Antibody Fv variants against a YcfA family protein from Actinomycetes

Target sequence: MGTSNSDIKALLADLEEQGWRVVRGRYWKCYCPCAAKHLKTVKITPSDPNYITNLKGQLRRSTCWKEVGK

Starting Fv, numbered sequentially along each chain: VH: QVQLVESGGGVVRPGRSLRLSCAASGFTFSRSFMNWVRQAPGKGLEWVAYITRKSRSTYYRDSVKGRFTISRDDSKNTLYLQMNSLRTEDTAVYYCAREGSQIYSEKPYSPPKLVWGLGTTVTVSS VL: DIVMTQSPLSLSVTPGEPASISCRSSQSLQGSDGENFLDWYLQKPGHSPQLLIYLASNRLSGVPDRFSGSGSGTEYTLKISRVEAEDVGVYYCMQHVKAEKTFGQGTKLEIK

Predicted complex (target, then binder):
């Protein structure tokens, strides 16, 4: 199962619900609410079927993002 | 057309409570961030509180932390501000303000603009 | 809290002349990739505030091109190249680099 636009939007919405600011440019720019000023860029139309899984891993390890259901 | 109508203001003595409401229409309320902003008579704008979608995160200016609670009921398209332990310096017109999300915008670089209601007046005096 | 300081707090301008309003922040409003989280609002007499400039330099659609914003980091400026009567009101800068937003004190613009 590949990455869909609706899957991307669901992750972005979850980030915003956790206080992240999401700005649209050539990529989605996602600014962390914590003092560390984390920035993550998210592709608008990724082709890699593992893109969301890998991105969630980065968010979990490197930022204050809390994965849904955890 | 976006509409925001605040209510619940009034005149109260210090130490009392009020609950403000903001009725929203003309946009998808559940997709919006919401703010309370106040303006004391003859003074400038002062941000008060902010709530994300699904009430996942709330933020307050320091002077109201522990006294005010922002909340939302998405089934009623209504934003609330519970104001406890009111002080004379809380006297102001209180505006609710909608803040849009860029993930639902069709254009890149869309402004994260606030759209403001009409305001409701709170007067705290002894 | 990020403190926003505007100057001047009041100015009186002859119609057709320029006006300049500055806004200074106690902390950088710049994100790690260079975006400046600073907006300018105008509150006309008897009205709610309205957005003019977002992210320091972007004019909202419908705002006259005589308005321009500039600056980065901790220093920002709103300029009106030729003031008109409809420009009267109180101008506010607002930071939103954090969820806890703060406004400047406001600058009242009047016509001489």
């Amino acid at each position: 199962m590949g990455t869909s636009n609706s899957d991307i939007k669901a992750l972005l919405a979850d980030l915003e619900e956790q206080g992240w600011r999401v700005v649209r440019g050539r990529y989605w720019k996602c600014y962390c609410p914590c003092a560390a000023k984390h920035l993550k860029t998210v592709k608008i139309t990724p082709s890699d079927p593992n893109y969301i899984t890998n991105l969630k891993g980065q968010l979990r390890r490197s930022t204050c993002w809390k994965e849904v259901g955890k | 057309q976006v509409q925001l109508v605040e209510s619940g203001g009034g005149v109260v003595r210090p130490g009392r409570s009020l609950r403000l409401s903001c009725a929203a229409s003309g946009f998808t309320f559940s997709r919006s961030f919401m703010n309370w902003v106040r303006q004391a008579p003859g003074k400038g704008l002062e941000w008060v509180a902010y709530i994300t979608r699904k009430s996942r995160s709330t933020y307050y200016r320091d002077s109201v932390k522990g006294r005010f609670t922002i909340s939302r009921d998405d089934s009623k398209n209504t934003l609330y501000l519970q104001m406890n332990s009111l002080r004379t310096e809380d006297t102001a017109v209180y505006y609710c303000a909608r803040e849009g999300s860029q993930i639902y915008s069709e254009k890149p670089y869309s402004p994260p603009k606030l759209v403001w209601g009409l305001g409701t007046t709170v007067t705290v005096s002894s | 809290d990020i403190v926003m300081t505007q100057s001047p707090l009041s100015l009186s301008v002859t119609p057709g002349e320029p006006a300049s309003i500055s806004c200074r922040s106690s902390q950088s409003l710049q994100g790690s990739d260079g975006e400046n989280f600073l907006d300018w609002y105008l509150q006309k007499p008897g009205h709610s505030p309205q957005l003019l400039i977002y992210l320091a330099s972007n004019r909202l659609s419908g705002v006259p091109d005589r308005f321009s914003g500039s600056g980065s980091g901790t220093e920002y400026t709103l300029k009106i190249s030729r003031v008109e009567a409809e420009d009267v009101g109180v101008y506010y800068c607002m930071q939103h680099v954090k969820a806890e937003k703060t406004f400047g004190q406001g600058t009242k613009l009047e016509i001489k």

All structures and effects described here were computed, and none was measured by experiment.

1. The starting Fv served as the first template and received VL V97->I, at a CDR-L3 valine that only grazed target R21. Binding was predicted to be about as strong as before, and the template was kept. The isoleucine rested against target K37, a contact that apparently added little.

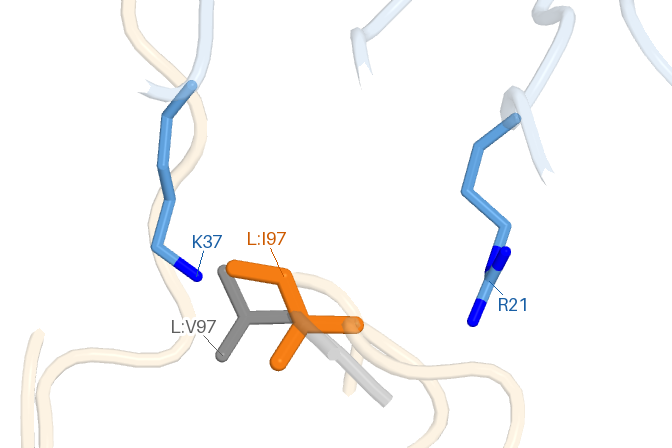
VL V97->I near target R21 and K37, with the old side chain in gray, the new one in orange and target residues in blue. Here and below, any dashes link polar atoms that lie close in one sampled model; the discussion ignores those that don't recur across predictions.

2. VH R53->S and K54->G were combined in CDR-H2. The arginine had hydrogen-bonded to the backbone of target A13 and formed salt bridges with E16 and E17 on the same helix, while the lysine also paired with E17. The variant was expected to associate about as readily as the template and was not retained. Both small residues merely brushed the helix. New contacts with target R21, including a salt bridge from VH E99, may have offset the loss.

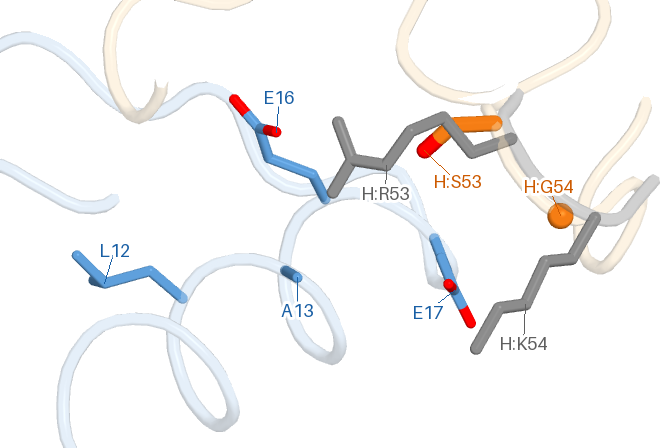
VH R53->S and K54->G beside target L12, A13, E16 and E17.

3. VH S55->G in CDR-H2 and VH E106->T in CDR-H3 replaced residues without lasting target contacts. The modelled complex appeared far more stable, and this variant became the template. The new residues only skimmed target E17 and R24, respectively, but E17 now accepted hydrogen bonds from VH T52 and the backbone of VH R53 and K54, while losing its salt bridge to VH R53. Glycine may have let the loop turn its amides toward the carboxylate, although neither replacement was tested alone.

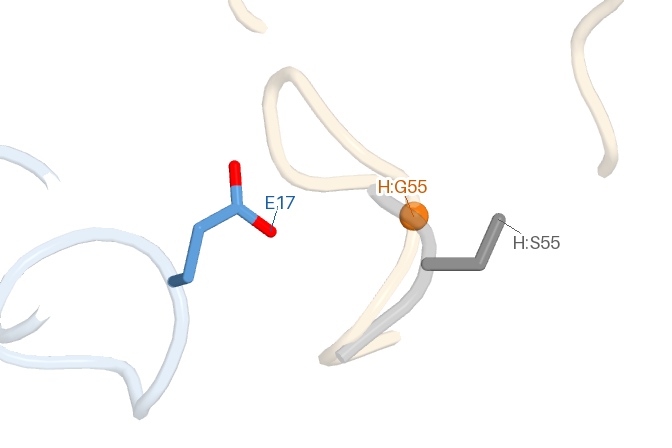
VH S55->G beside target E17.

4. VH T52->Y was paired with VH K107->E. The threonine had lain against target E17 and hydrogen-bonded to it, whereas the CDR-H3 lysine scarcely reached target R24. Grafting the pair onto the template greatly loosened its predicted grip. The tyrosine bonded to the backbone of target G19, the glutamate found no regular partner, and the backbone bonds from VH R53 and K54 to target E17 disappeared. The bulky ring probably displaced the loop, and a restored salt bridge from VH R53 to E17 did not appear to compensate.

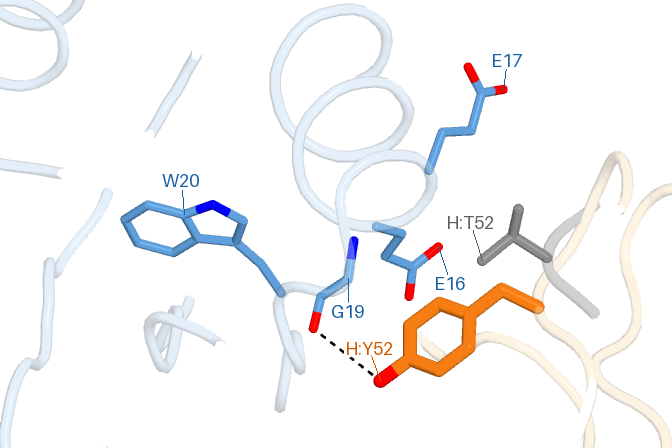
VH T52->Y among target E16, E17, G19 and W20.

5. VH R53->N accompanied VH Q102->M. The arginine had formed a salt bridge with target E16, and the CDR-H3 glutamine had lain along a target strand, touching V23 and hydrogen-bonding to the R24 backbone. Computed binding was weaker than in the template. Asparagine offered E16 a neutral hydrogen bond, while methionine touched V23 and R24 without bonding to the backbone. Either loss of polar complementarity could have been responsible.

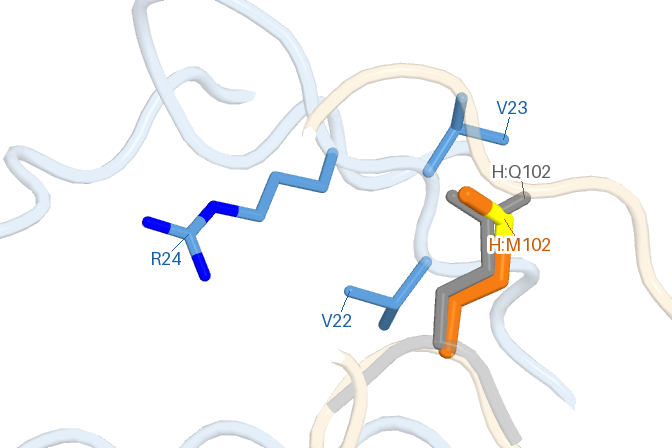
VH Q102->M against target V22, V23 and R24.

6. VH K54->G and Q102->D replaced the lysine that lay against target E17, bonding to it through the backbone, and the glutamine on target V23 and R24. The variant was predicted to associate far less readily than the template. Glycine lost hold of E17, whereas aspartate preserved the bond to the R24 backbone. Hydrogen bonds from VH Y109 to target K29 and from VL E35 to target Y31 also vanished. Glycine at VH 54 had been tolerated in variant 2, but beside VH G55 it may have made the loop too flexible. The aspartate's charge could also have contributed.

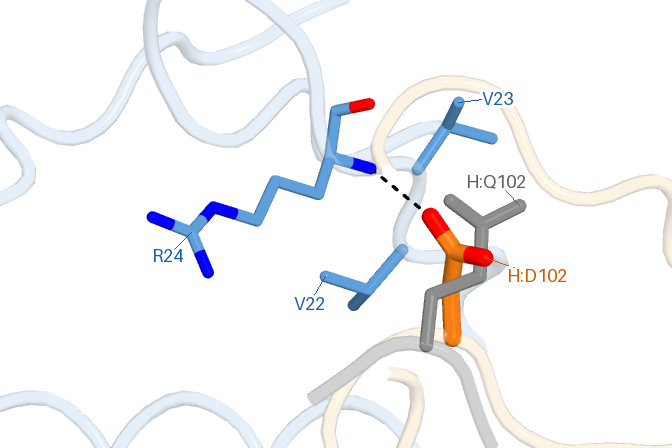
VH Q102->D against target V22, V23 and R24.

7. VH Q102->V replaced the same strand-binding glutamine, and VL E35->W replaced a CDR-L1 glutamate that paired with target K29 and hydrogen-bonded to target Y31. Carrying both, the modelled complex appeared less stable than with the template. Valine touched target V22 and V23, and tryptophan also settled on V23. The added nonpolar contact apparently failed to repay the lost polar bonds, though the cost could not be assigned to either site.

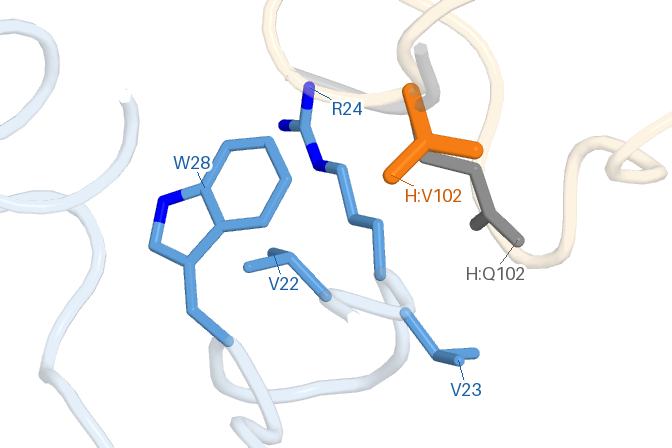
VH Q102->V near target V22, V23, R24 and W28.

8. VH Y104->F altered a CDR-H3 residue with no persistent target contact, and VL A99->P altered a CDR-L3 residue that grazed target R21. Together they improved the predicted grip, and both entered the template. The phenylalanine still had no partner, but the proline met target P33. Elsewhere VH Y59 reached target G19 and VH Y109 bonded to the backbone of target R26, while VH R53 released target A13. Proline may have helped by adding contact and stiffening its loop, but its share was not isolated.

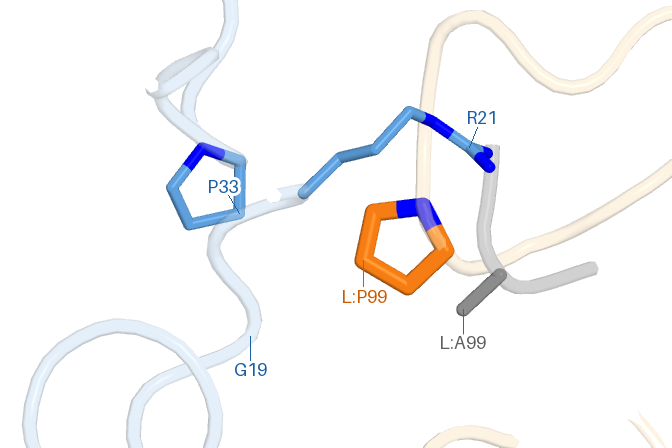
VL A99->P near target G19, R21 and P33.

9. VL F37->W enlarged a CDR-L1 ring that rested on target R21 and Y31. Predicted binding was about as strong as in the template, which was kept. Tryptophan preserved those contacts and added target V23, while the backbone bond from VL S28 to target K37 was lost. This face of the target's sheet seemed to accept either aromatic residue.

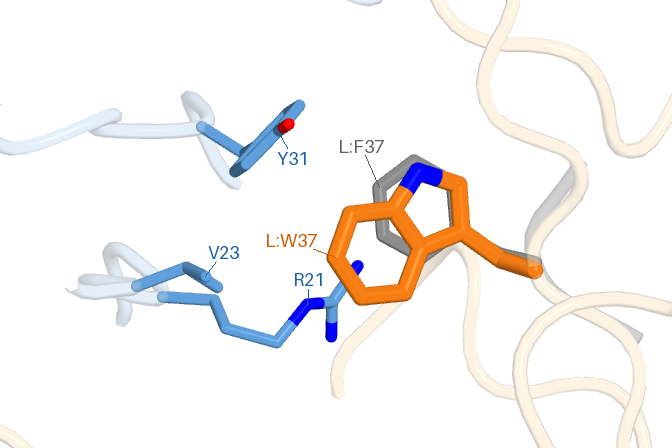
VL F37->W against target R21, V23 and Y31.

10. VL G31->Y introduced a side chain where CDR-L1 had only brushed target K37. The variant was expected to associate more readily and became the template. The new ring lay against target Y31 and K37, and the tyrosine hydrogen-bonded to the backbone of target C32. VL D33 also gained packing against target K29. As the sole replacement, the tyrosine accounted for the gain, probably by filling vacant space with a residue capable of both packing and polar bonding.

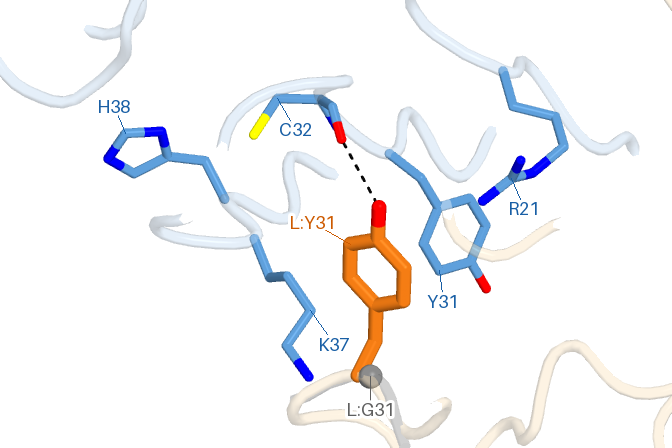
VL G31->Y among target R21, Y31, C32, K37 and H38.

11. VH F33->L replaced the CDR-H1 ring that leaned on target E16. The modelled complex appeared about as stable as before, and the template stood. Leucine maintained the contact, suggesting that aromaticity was not essential there. VH R53 regained contacts with target A13 and E17, perhaps balancing those lost between VH G55 and target E17 and between VH I103 and target W28.

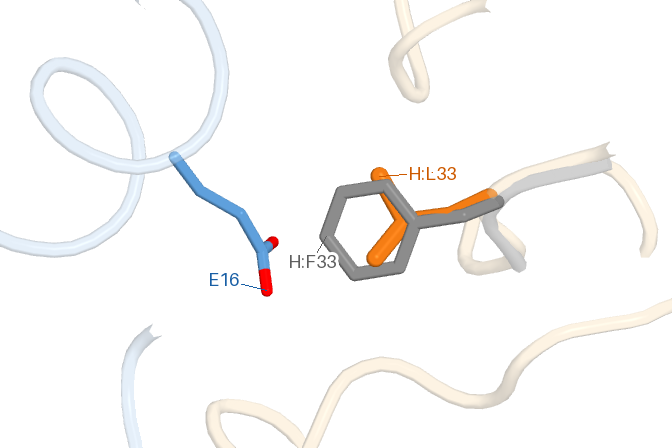
VH F33->L beside target E16.

12. VH I103->Q replaced a CDR-H3 residue lodged between the target's helix (L12, A13, E16) and strands (V22, W28), with its backbone bonded to target K9. The replacement left the predicted grip essentially unchanged and was not carried forward. Glutamine retained packing only against L12 and E16 but hydrogen-bonded to the latter, which may have made up for the reduced hydrophobic contact.

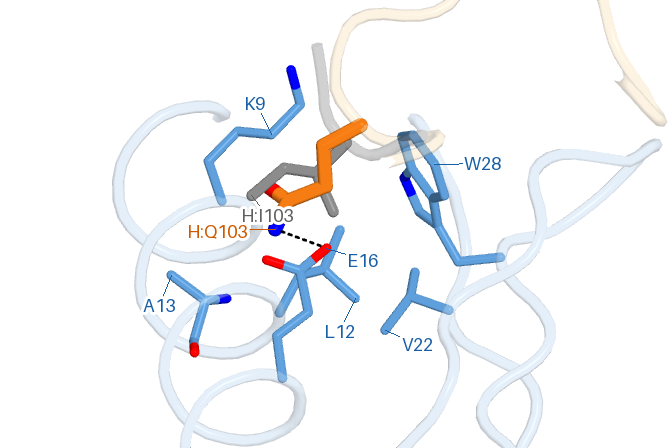
VH I103->Q among target K9, L12, A13, E16, V22 and W28.

13. VH I103->Y, at that same junction of helix and strands, was combined with VH P108->Q, at a proline resting on target G25. Computed binding was weaker than in the template. Tyrosine contacted target K9, L12 and E16 but not V22 or W28, and glutamine made no lasting contact. VH Q102 and Y109 both lost their hydrogen bonds to the backbone of target R24. Either the larger ring or the removal of proline may have shifted CDR-H3 away from the strand.

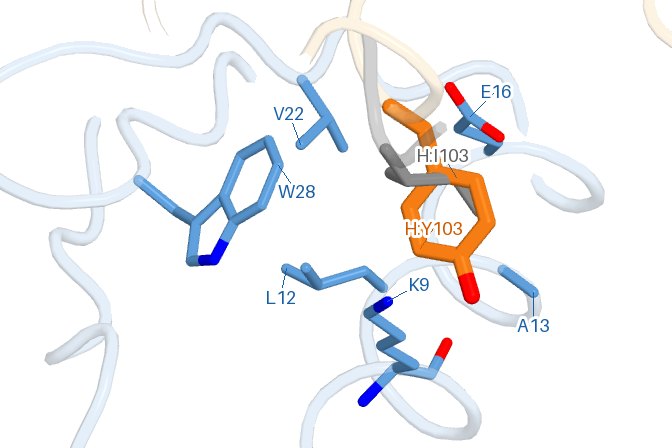
VH I103->Y among target K9, L12, A13, E16, V22 and W28.

14. VH T52->R and K54->D replaced residues that each touched and hydrogen-bonded to target E17. The variant was predicted to associate less readily than the template. Arginine touched E17 without bonding to it, and aspartate placed a negative charge close to its carboxylate. The backbone bonds from VH G55 and R56 to E17 were lost, as was the salt bridge from VH R56 to target D14. Crowding and charge repulsion were both plausible causes.

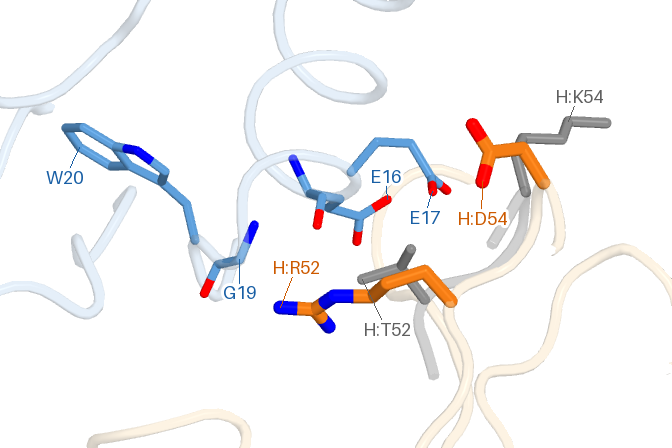
VH T52->R and K54->D near target E16, E17, G19 and W20.

15. VH F33->N and R53->V replaced the ring that lay on target E16 and the arginine that paired with it. Carrying both, the modelled complex appeared less stable than with the template. Asparagine hardly reached E16, and valine rested on target E17. That glutamate gained salt bridges with VH K54 and R56 but lost hydrogen bonds from VH T52 and the loop backbone, apparently a poor exchange.

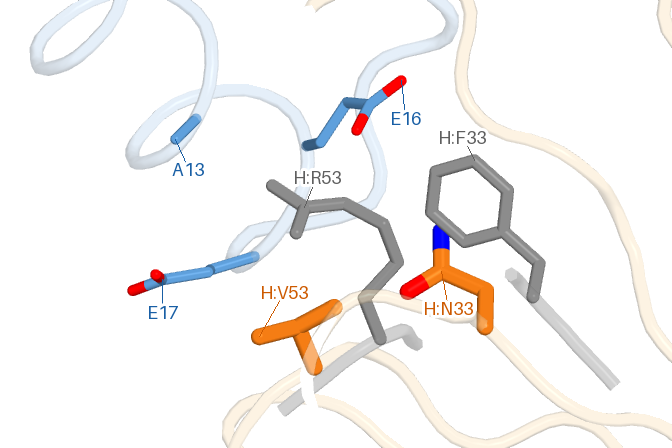
VH R53->V and F33->N beside target A13, E16 and E17.

16. VH R53->L was paired with VL S32->T. The arginine had engaged target E16 by charge and E17 through its backbone, while the CDR-L1 serine skimmed target L39. Grafting both onto the template greatly loosened its predicted grip. Threonine behaved much like serine, whereas leucine lay against both glutamates without bonding to them, and the hydrogen bonds from VH T52 and K54 to E17 disappeared. Disturbance of CDR-H2 therefore seemed the likelier cause.

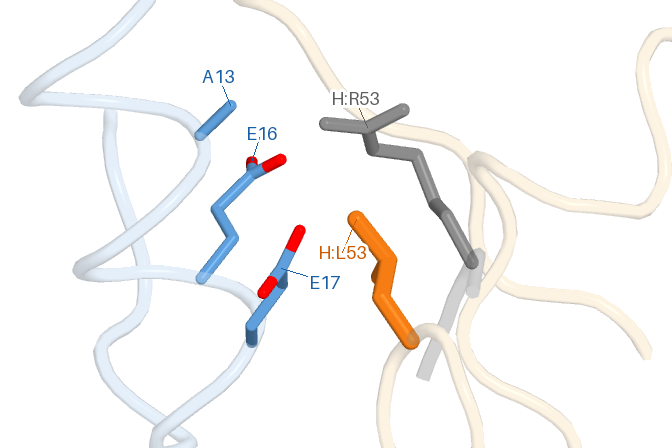
VH R53->L beside target A13, E16 and E17.

The best design overall was variant 10, which carried VH S55->G, Y104->F and E106->T together with VL G31->Y and A99->P. It was predicted to bind far better than the starting Fv, and its interface was modelled with confidence.

Final Fv: VH: QVQLVESGGGVVRPGRSLRLSCAASGFTFSRSFMNWVRQAPGKGLEWVAYITRKGRSTYYRDSVKGRFTISRDDSKNTLYLQMNSLRTEDTAVYYCAREGSQIFSTKPYSPPKLVWGLGTTVTVSS VL: DIVMTQSPLSLSVTPGEPASISCRSSQSLQYSDGENFLDWYLQKPGHSPQLLIYLASNRLSGVPDRFSGSGSGTEYTLKISRVEAEDVGVYYCMQHVKPEKTFGQGTKLEIK

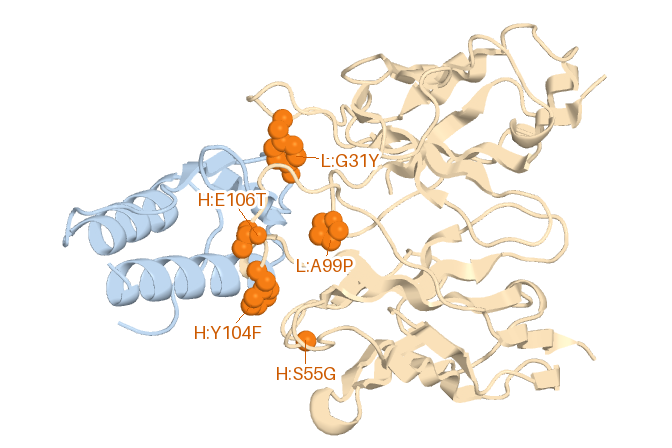
The whole final complex, with the target in pale blue, the Fv in pale orange and the side chains that differ from the start as orange spheres.

At the target's acidic helix, the predictions favored a CDR-H2 loop that surrounded E17 with hydrogen bonds, largely from its backbone, with a small hydroxyl residue at VH 52 and glycine at VH 55. Arginines at VH 53 and 56 complemented target E16 and D14. Loop geometry seemed to matter more than additional salt bridges. VH R53 and K54 were dispensable in the starting Fv, but once this arrangement had formed, every variant altering VH 52, 53 or 54 fared worse, although each carried a second replacement.

Along the target's strands and loops, the favored design held the R24 backbone through VH Q102 and Y109, placed VH P108 on G25 and paired VL D33 with K29. Tyrosine at VL 31 gave the only gain traceable to a single replacement, while proline at VL 99 belonged to a favorable pair. Other contacts allowed some latitude: phenylalanine or leucine at VH 33, isoleucine or glutamine at VH 103, and phenylalanine or tryptophan at VL 37. On the less certain evidence of paired replacements, the predictions disfavored bulk at VH 52 or 103, nonpolar residues at VH 53, an acid or a second glycine at VH 54, and giving up the glutamine at VH 102.